# Designing a nanobody against PqqD

The target is coenzyme PQQ synthesis protein D (PqqD) from Leucobacter exalbidus.

Target sequence: MMWRRAEVASVESLERAAVMPLSGDLSHPPLVLERQAAAVWHVLRTEPRAEADIVADVAQLYGVDSALIAEDVRAFLAELAQQGLALVE

Starting nanobody, numbered sequentially along the chain: EVQLVESGGGLVQAGGSLRLSCVASGIEDSLKFMAWYRQPPGNERDWVATIFGDNISYADSVKGRFTVSRDNAKNTLYLQMNSLEPEDTATYYCWDIESDIWGQGTLVTVSS

A model of the two together, with the target as the first chain:
């Protein structure tokens, strides 16, 4: 699966991001991402990236085996997509 | 250091209006990423409204009744609350999203 950022407004730092979609249903608070969730967001780009590459980058940041976090990263990517913050292609 | 102080809360009858203020200090440049939350007695904090850059958004329960604005010269965020209902009774907090700092809150009580 290939994942990319949707069009968003954001305020980001190393371990935290607050993100909102620029269109769609805006009657929700900004999504606040911390620690591992922020790391997943940080490695997403506006260009599509393979899920395996996203997992590898996050795993490298935390010094862990990709296999240990792959399912959690995918679940979080799916949640971002449900919130309109990421797109799957 | 960011500090936020809310004011303007009080007792108001249903159907009435209040304007809350959130005075900010230590914010470098503007009230670009701010939110209002409220905590009804005995409940968790609920989102009310957000300014996020040029975007303003509201919870469905307050849409059309509440308006967020800001006065950058005074470093003040406002929440204009009209057509108040008893369900709006809560402590209202402003939140600086970028710094993750909350104010101390101001109590709004809406009586029947």
């Amino acid at each position: 699966m290939m994942w990319r950022r949707a069009e968003v407004a954001s305020v980001e730092s190393l371990e935290r991001a607050a993100v909102m979609p620029l269109s769609g249903d805006l009657s929700h608070p900004p999504l606040v991402l911390e620690r591992q969730a922020a790391a997943v967001w940080h490695v997403l780009r506006t260009e599509p990236r393979a899920e395996a590459d996203i997992v590898a980058d996050v795993a490298q940041l935390y010094g862990v085996d990709s296999a240990l976090i792959a399912e959690d990263v995918r679940a979080f990517l799916a949640e971002l997509a449900q919130q309109g913050l990421a797109l799957v292609e | 250091e960011v500090q936020l102080v809310e004011s303007g809360g009080g007792l108001v009858q249903a159907g009435g209006s209040l304007r809350l203020s959130c005075v900010a200090s230590g914010i470098e440049d503007s009230l670009k990423f701010m939110a209002w939350y409220r905590q009804p007695p005995g409940n968790e904090r609920d989102w009310v409204a957000t300014i996020f850059g040029d975007n303003i958004s509201y919870a469905d329960s307050v849409k059309g009744r509440f308006t967020v604005s800001r006065d950058n010269a005074k470093n003040t965020l406002y929440l204009q609350m009209n057509s108040l209902e008893p369900e709006d009774t809560a402590t209202y907090y402003c939140w600086d999203i970028e710094s993750d700092i909350w104010g101390q809150g101001t109590l709004v009580t809406v009586s029947s």

Every structure and binding outcome here is a computed prediction, and none has been measured.

## Thr50Asn/Tyr58Glu/Asp100Thr

The binder's Thr50 and Tyr58, in CDR2, respectively contact target Pro30 and graze Ser27, while Asp100 in CDR3 forms a salt bridge with target Arg16, near the like-charged Glu34. Is Thr50Asn/Tyr58Glu/Asp100Thr bad news for predicted binding?

No, neither good nor bad, so the starting design remains the template, the best design so far. Each new residue keeps its predecessor's partner, and binder Ser57 gains a hydrogen bond to the target's Leu26 backbone. Thr100 gives up the salt bridge but also the nearby repulsion, which may even out.

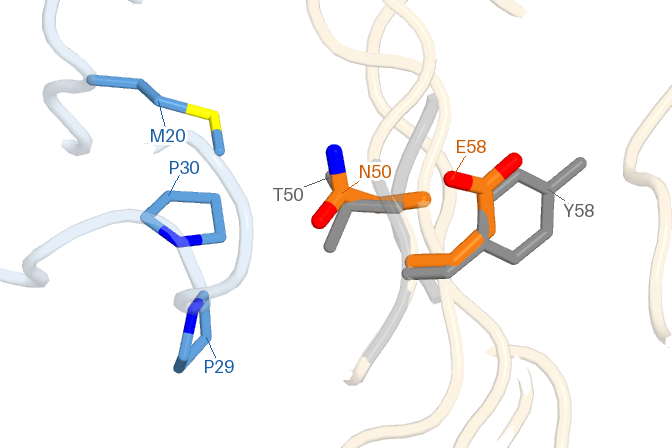
Thr50Asn/Tyr58Glu with target Met20, Pro29 and Pro30; old side chains are gray, new ones orange and target residues blue. These views use one predicted model apiece and draw its polar contacts as dashes; the text counts only contacts that most of the models share.

## Phe33Ile/Glu98Leu

The binder's Phe33 in CDR1 and Glu98 in CDR3 both lie against target Val11. Is the predicted interaction reinforced by Phe33Ile/Glu98Leu?

No, likely undermined. The candidate has no reliable modelled placement, so contacts cannot explain the loss.

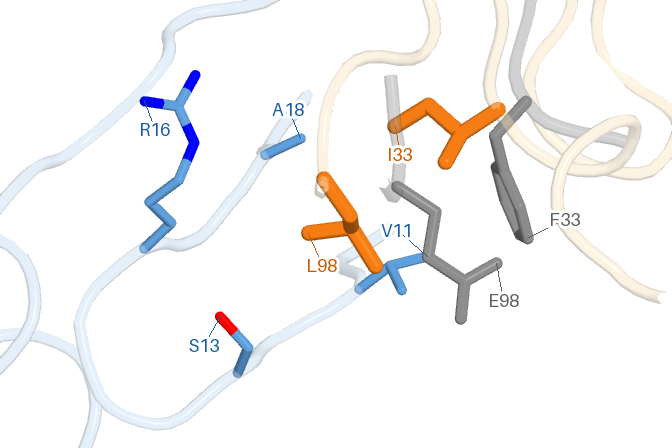
Phe33Ile/Glu98Leu with target Val11, Ser13, Arg16 and Ala18.

## Phe33Lys/Glu98Asp/Asp100Ser

Binder Phe33 and Glu98 cover target Val11, and Asp100 pairs with target Arg16. Would swapping the template for Phe33Lys/Glu98Asp/Asp100Ser improve predicted binding?

No, it is a large setback, with no trustworthy pose. A charged lysine beside a hydrophobic valine is a plausible cause, though the three mutations cannot be separated.

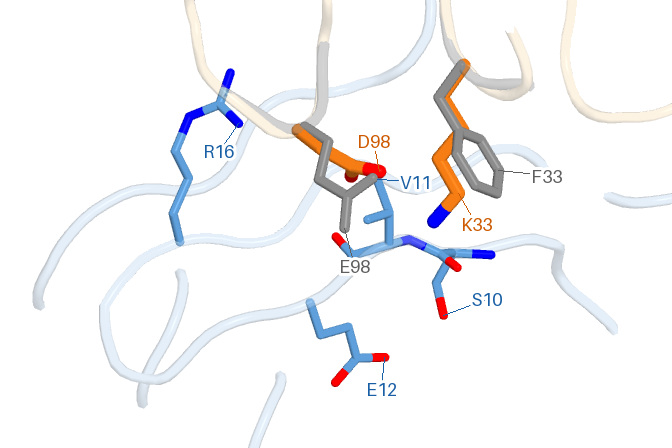
Phe33Lys/Glu98Asp, laid onto the template's pose, with target Ser10, Val11, Glu12 and Arg16.

## Thr50Arg/Tyr58Arg/Ile97Trp

Binder Thr50 meets target Pro30, Tyr58 brushes target Ser27, and Ile97 makes a backbone hydrogen bond to target Arg16. Is Thr50Arg/Tyr58Arg/Ile97Trp bad news for modelled binding?

Yes, it is, and the pose becomes uncertain. Much larger side chains at 50 and 97 may crowd the interface.

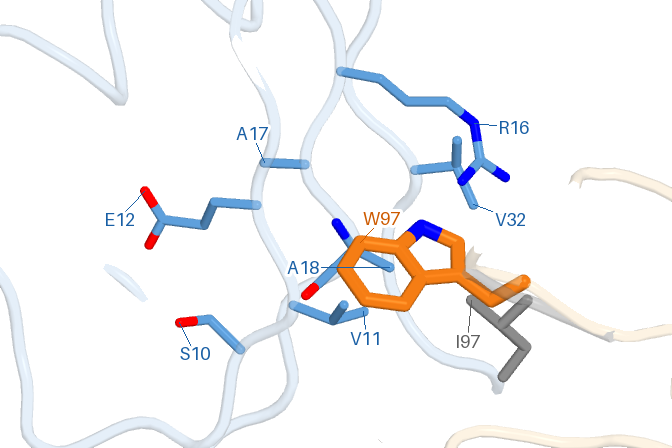
Ile97Trp, laid onto the template's pose, with target Val11, Arg16, Ala18 and Val32.

## Phe52Leu/Tyr58Lys

Binder Phe52 in CDR2 spreads across target Ala9, Ser10, Val11, Ala18, Met20 and Pro30, while Tyr58 skims Ser27. Is Phe52Leu/Tyr58Lys likely to reinforce the interaction?

No, it is predicted to stay much as it is, and the template stands. Leu52 keeps only target Ala9 and Met20, and Lys58 remains peripheral. Binder Trp47 and Asn55 pick up target Pro30 and Leu22 respectively, perhaps compensating.

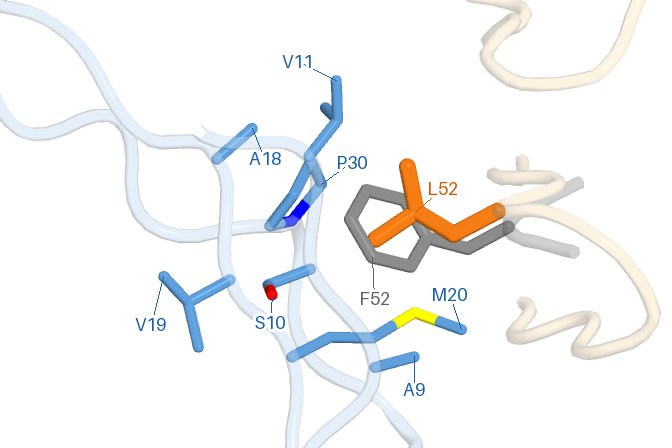
Phe52Leu with target Ala9, Val11, Ala18, Met20 and Pro30.

## Glu98Leu

Binder Glu98 rests on target Val11. Would Glu98Leu alone improve on the template's predicted binding?

No, it is a lateral change and is not kept. Leu98 adds contact with target Glu12 to little effect. This suggests that the earlier Phe33Ile/Glu98Leu loss depended on Ile33, at least in this template.

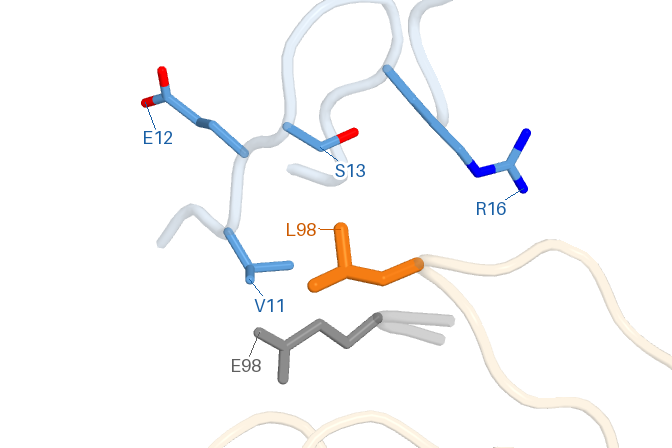
Glu98Leu with target Val11, Glu12, Ser13 and Arg16.

## Ser57Ala/Glu98Leu

Binder Ser57 in CDR2 touches target Leu26, and Glu98 touches target Val11. Is Ser57Ala/Glu98Leu bad news for predicted binding?

No, it's good news, and this candidate becomes the template. Both contacts persist, and Leu98 adds a backbone hydrogen bond to target Arg16. Target Asp25 gains a salt bridge with binder Lys63, though binder Asp60 brings a like charge close. Since Leu98 alone was neutral, Ala57 seems to matter, by itself or in combination, perhaps because a small nonpolar group suits the neighboring leucine.

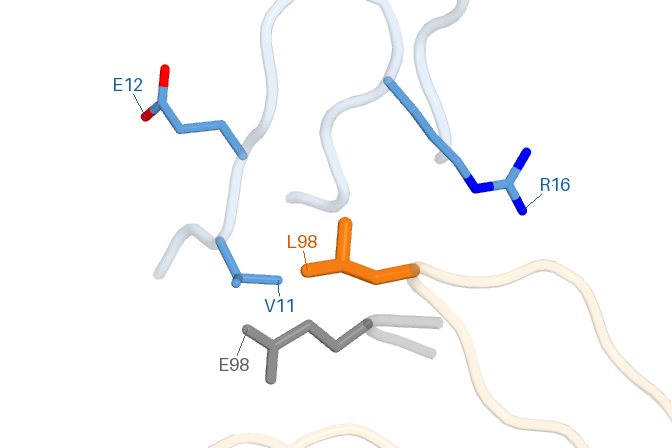
Glu98Leu with target Val11, Glu12 and Arg16.

## Lys32Tyr

Binder Lys32 in CDR1 has no stable contact with the target. Is the modelled interaction reinforced by Lys32Tyr?

Yes, likely reinforced, and the mutation joins the template. Tyr32 settles against target Val11, probably giving it useful nonpolar cover. Binder Phe33 gains target Ser10, Ala18 and Val19, while binder Phe52 lets go of Ser10, Val11 and Ala18.

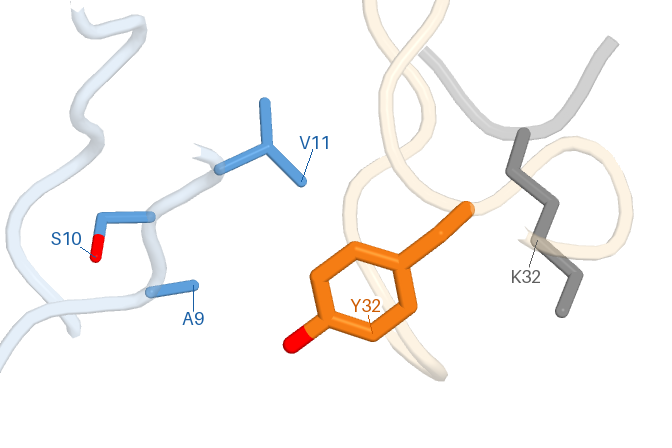
Lys32Tyr with target Ala9, Ser10 and Val11.

## Asp29Ile/Phe33Ile/Ile97Val

Binder Asp29 in CDR1 grazes target Val11. Phe33 now spans target Ser10, Val11, Ala18, Val19, Met20 and Pro30, and Ile97 contacts target Ala18 and Pro30 while bonding to Arg16. Would Asp29Ile/Phe33Ile/Ile97Val improve predicted binding?

Yes, it is an improvement, and all three mutations carry forward. Ile29 has no lasting contact, Val97 keeps its predecessor's, and Ile33 releases target Met20 and Pro30. CDR2 readjusts, with Thr50 and Asn55 taking over Met20 from Phe52, which regains Val11. No single mutation can be credited, but Ile33 is evidently acceptable in these new surroundings.

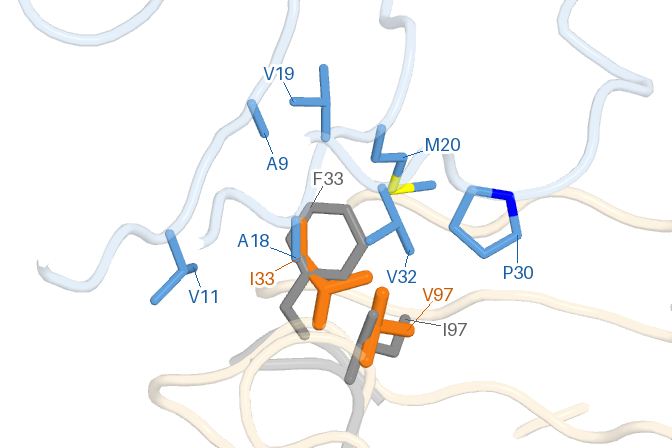
Phe33Ile/Ile97Val with target Val11, Ala18, Val19, Met20 and Pro30.

## Leu98Gln

Binder Leu98 now lies across target Val11, Glu12, Ser13, Arg16, Ala17 and Ala18, with its backbone bonded to Arg16. Is Leu98Gln bad news for computed binding?

Yes, it's bad news. Gln98 adds hydrogen bonds to the target backbone at Arg16 and Ala18 but packs against fewer residues, and binder Asp60 loses its backbone bond to target Ser27. In this template, broad nonpolar contact appears worth more than extra hydrogen bonds.

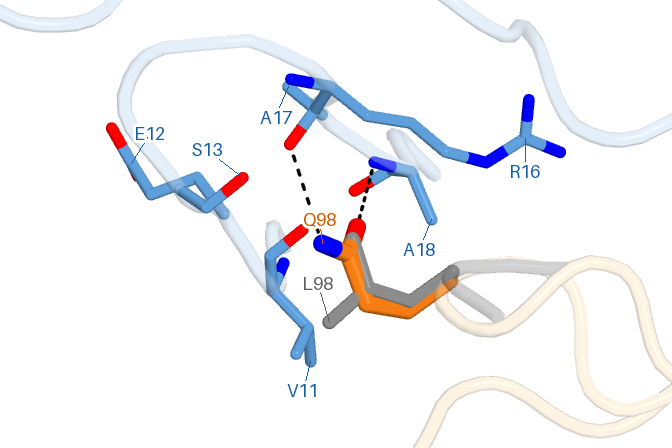
Leu98Gln with target Val11, Ser13, Arg16 and Ala18.

## Asn55Thr/Ala57Phe/Asp100Trp

Binder Asn55 contacts target Met20 and Leu22, Ala57 lightly meets target Met20 and Leu26, and Asp100 pairs with target Arg16. Is Asn55Thr/Ala57Phe/Asp100Trp likely to reinforce the interaction?

No, it is predicted to be severely undermined, and no dependable pose emerges. Two large rings replacing small side chains may be more than the interface can hold.

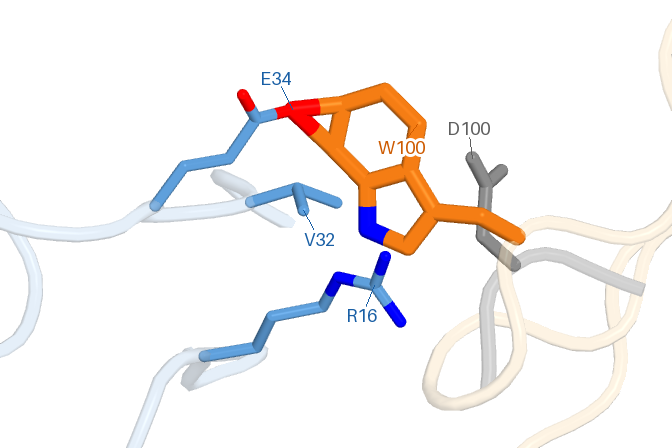
Asp100Trp with target Arg16, Val32 and Glu34.

## Asp100Tyr

Binder Asp100 lies against target Arg16 and forms a salt bridge with it. Would swapping the template for Asp100Tyr improve predicted binding?

No, it is a major setback. Tyr100 loses the salt bridge and reaches target Val32, which binder Trp95 no longer touches. The backbone bonds from binder Val97 to target Arg16 and from binder Asp60 to target Ser27 also disappear. An earlier candidate with Thr100 managed without the salt bridge, so the ring's bulk is probably a large part of the problem.

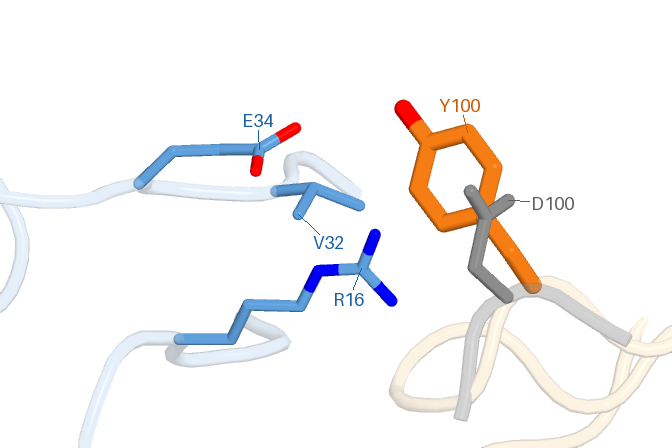
Asp100Tyr with target Arg16, Val32 and Glu34.

## Ala57Tyr

Binder Ala57 makes only glancing contact with target Met20 and Leu26. Is Ala57Tyr bad news for modelled binding?

Yes, very bad news. Tyr57 presses on both residues, but binder Asn55 loses target Met20 and Leu22, and binder Tyr58 loses its backbone bond to target Ser27. The ring seems to push its own loop out of place, which also fits the result for the Phe57 candidate.

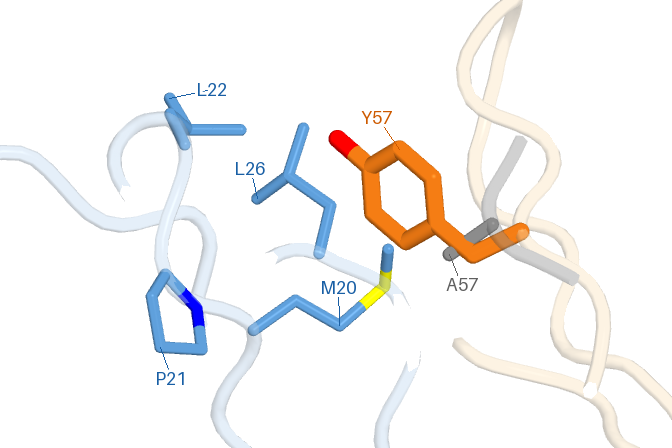
Ala57Tyr with target Met20, Pro21, Leu22 and Leu26.

## Tyr32Phe/Ala59Leu/Trp95Phe

Binder Tyr32 covers target Val11, Ala59 in CDR2 brushes target Ser27, and Trp95 in CDR3 rests on target Val32. Is the predicted interaction reinforced by Tyr32Phe/Ala59Leu/Trp95Phe?

No, likely undermined. Phe32 still meets Val11, but neither Leu59 nor Phe95 holds a contact, and backbone bonds to target Ser27 and Arg16 are lost. The smaller ring at 95 may fall short of Val32, although this candidate does not isolate that effect.

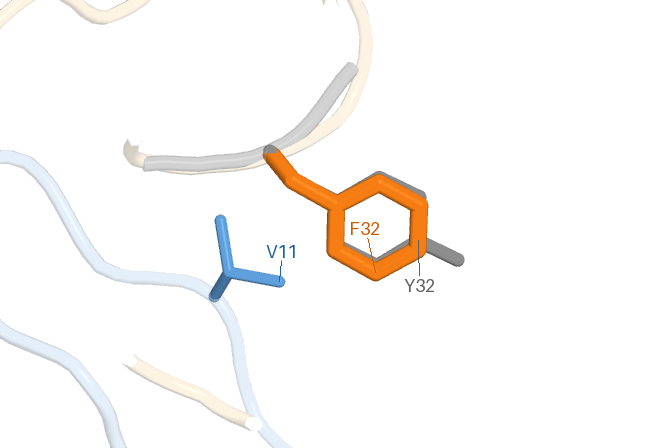
Tyr32Phe with target Val11.

## Ile33Ser/Leu98Glu

Binder Ile33 contacts target Ser10, Val11, Ala18 and Val19, and Leu98 shares Val11 and Ala18 with it. Would Ile33Ser/Leu98Glu improve on the template's predicted binding?

No, it is a large setback, without a credible pose. Making both residues polar probably strips the hydrophobic cover from this patch.

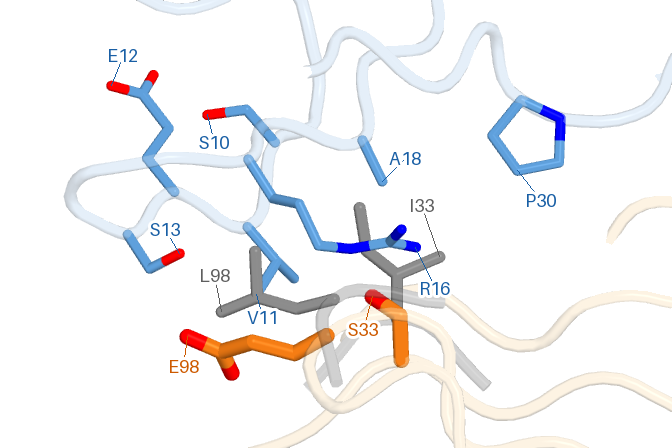
Ile33Ser/Leu98Glu with target Ser10, Val11, Glu12, Arg16 and Ala18.

## Leu98Asp

Binder Leu98 bridges the target's strands at Val11 to Ser13 and Arg16 to Ala18. Is Leu98Asp bad news for predicted binding?

Yes, very much so. Asp98 retains only Val11 and the backbone bond to Arg16. Target Ser27 gains a hydrogen bond from binder Lys63 but loses its bond to binder Asp60's backbone. A short, charged side chain probably cannot fill the site that leucine occupies in this template.

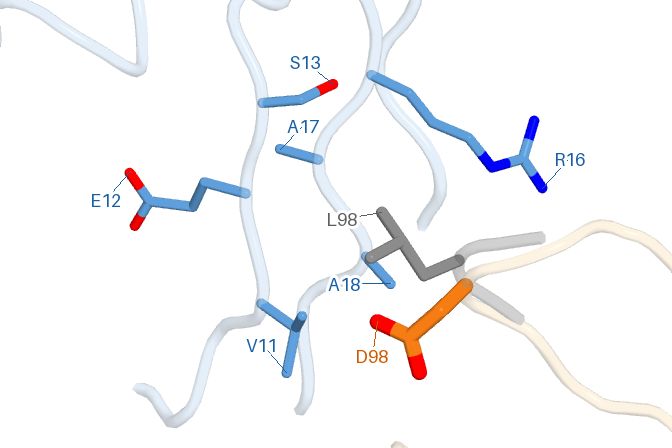
Leu98Asp with target Val11, Glu12, Ser13, Arg16 and Ala18.

## Thr50Met

Binder Thr50 sits against target Met20 and Pro30. Is Thr50Met likely to reinforce the interaction?

No, it is predicted to be badly undermined. Met50 adds target Pro29, but binder Asp60 loses its backbone bond to target Ser27. Space here seems limited, since the candidate with compact Asn50 held level while the one with long Arg50 also fell back.

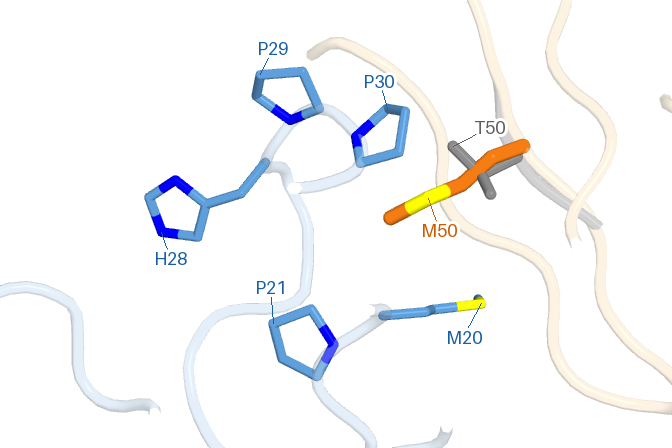
Thr50Met with target Met20, His28, Pro29 and Pro30.

## What does PqqD want from a binder?

The best design carries Asp29Ile/Lys32Tyr/Phe33Ile/Ser57Ala/Ile97Val/Glu98Leu. It is predicted to bind far better than the starting nanobody, through a confidently modelled interface.

Its sequence is: EVQLVESGGGLVQAGGSLRLSCVASGIEISLYIMAWYRQPPGNERDWVATIFGDNIAYADSVKGRFTVSRDNAKNTLYLQMNSLEPEDTATYYCWDVLSDIWGQGTLVTVSS

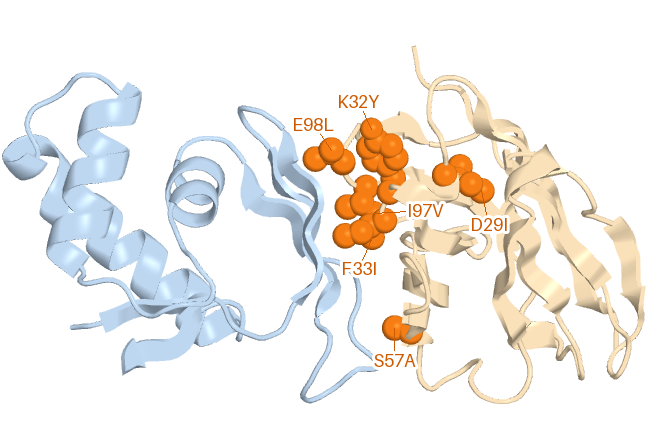
The final complex, with the target pale blue, the binder pale orange and side chains that differ from the start as orange spheres.

The predictions favor nonpolar cover for the target's strands around Val11 and Ala18, supplied by binder Tyr32, Ile33, Phe52, Val97 and Leu98. The backbones of Val97 and Leu98 bond to target Arg16, with binder Asp100 adding a salt bridge and Trp95 resting on target Val32.

Along the target's loop from Ser27 to Pro30, they favor the binder's framework Trp47, a compact residue at 50, and backbone hydrogen bonds from binder Tyr58 and Asp60 to Ser27. Position 57 does best small, apparently leaving binder Asn55 room to reach target Met20 and Leu22.

They disfavor polar or charged replacements for Ile33 and Leu98, long side chains at 50, and aromatic rings at 57 or 100. Extra contact at one position tends to be a poor trade when it costs backbone hydrogen bonds to target Arg16 or Ser27.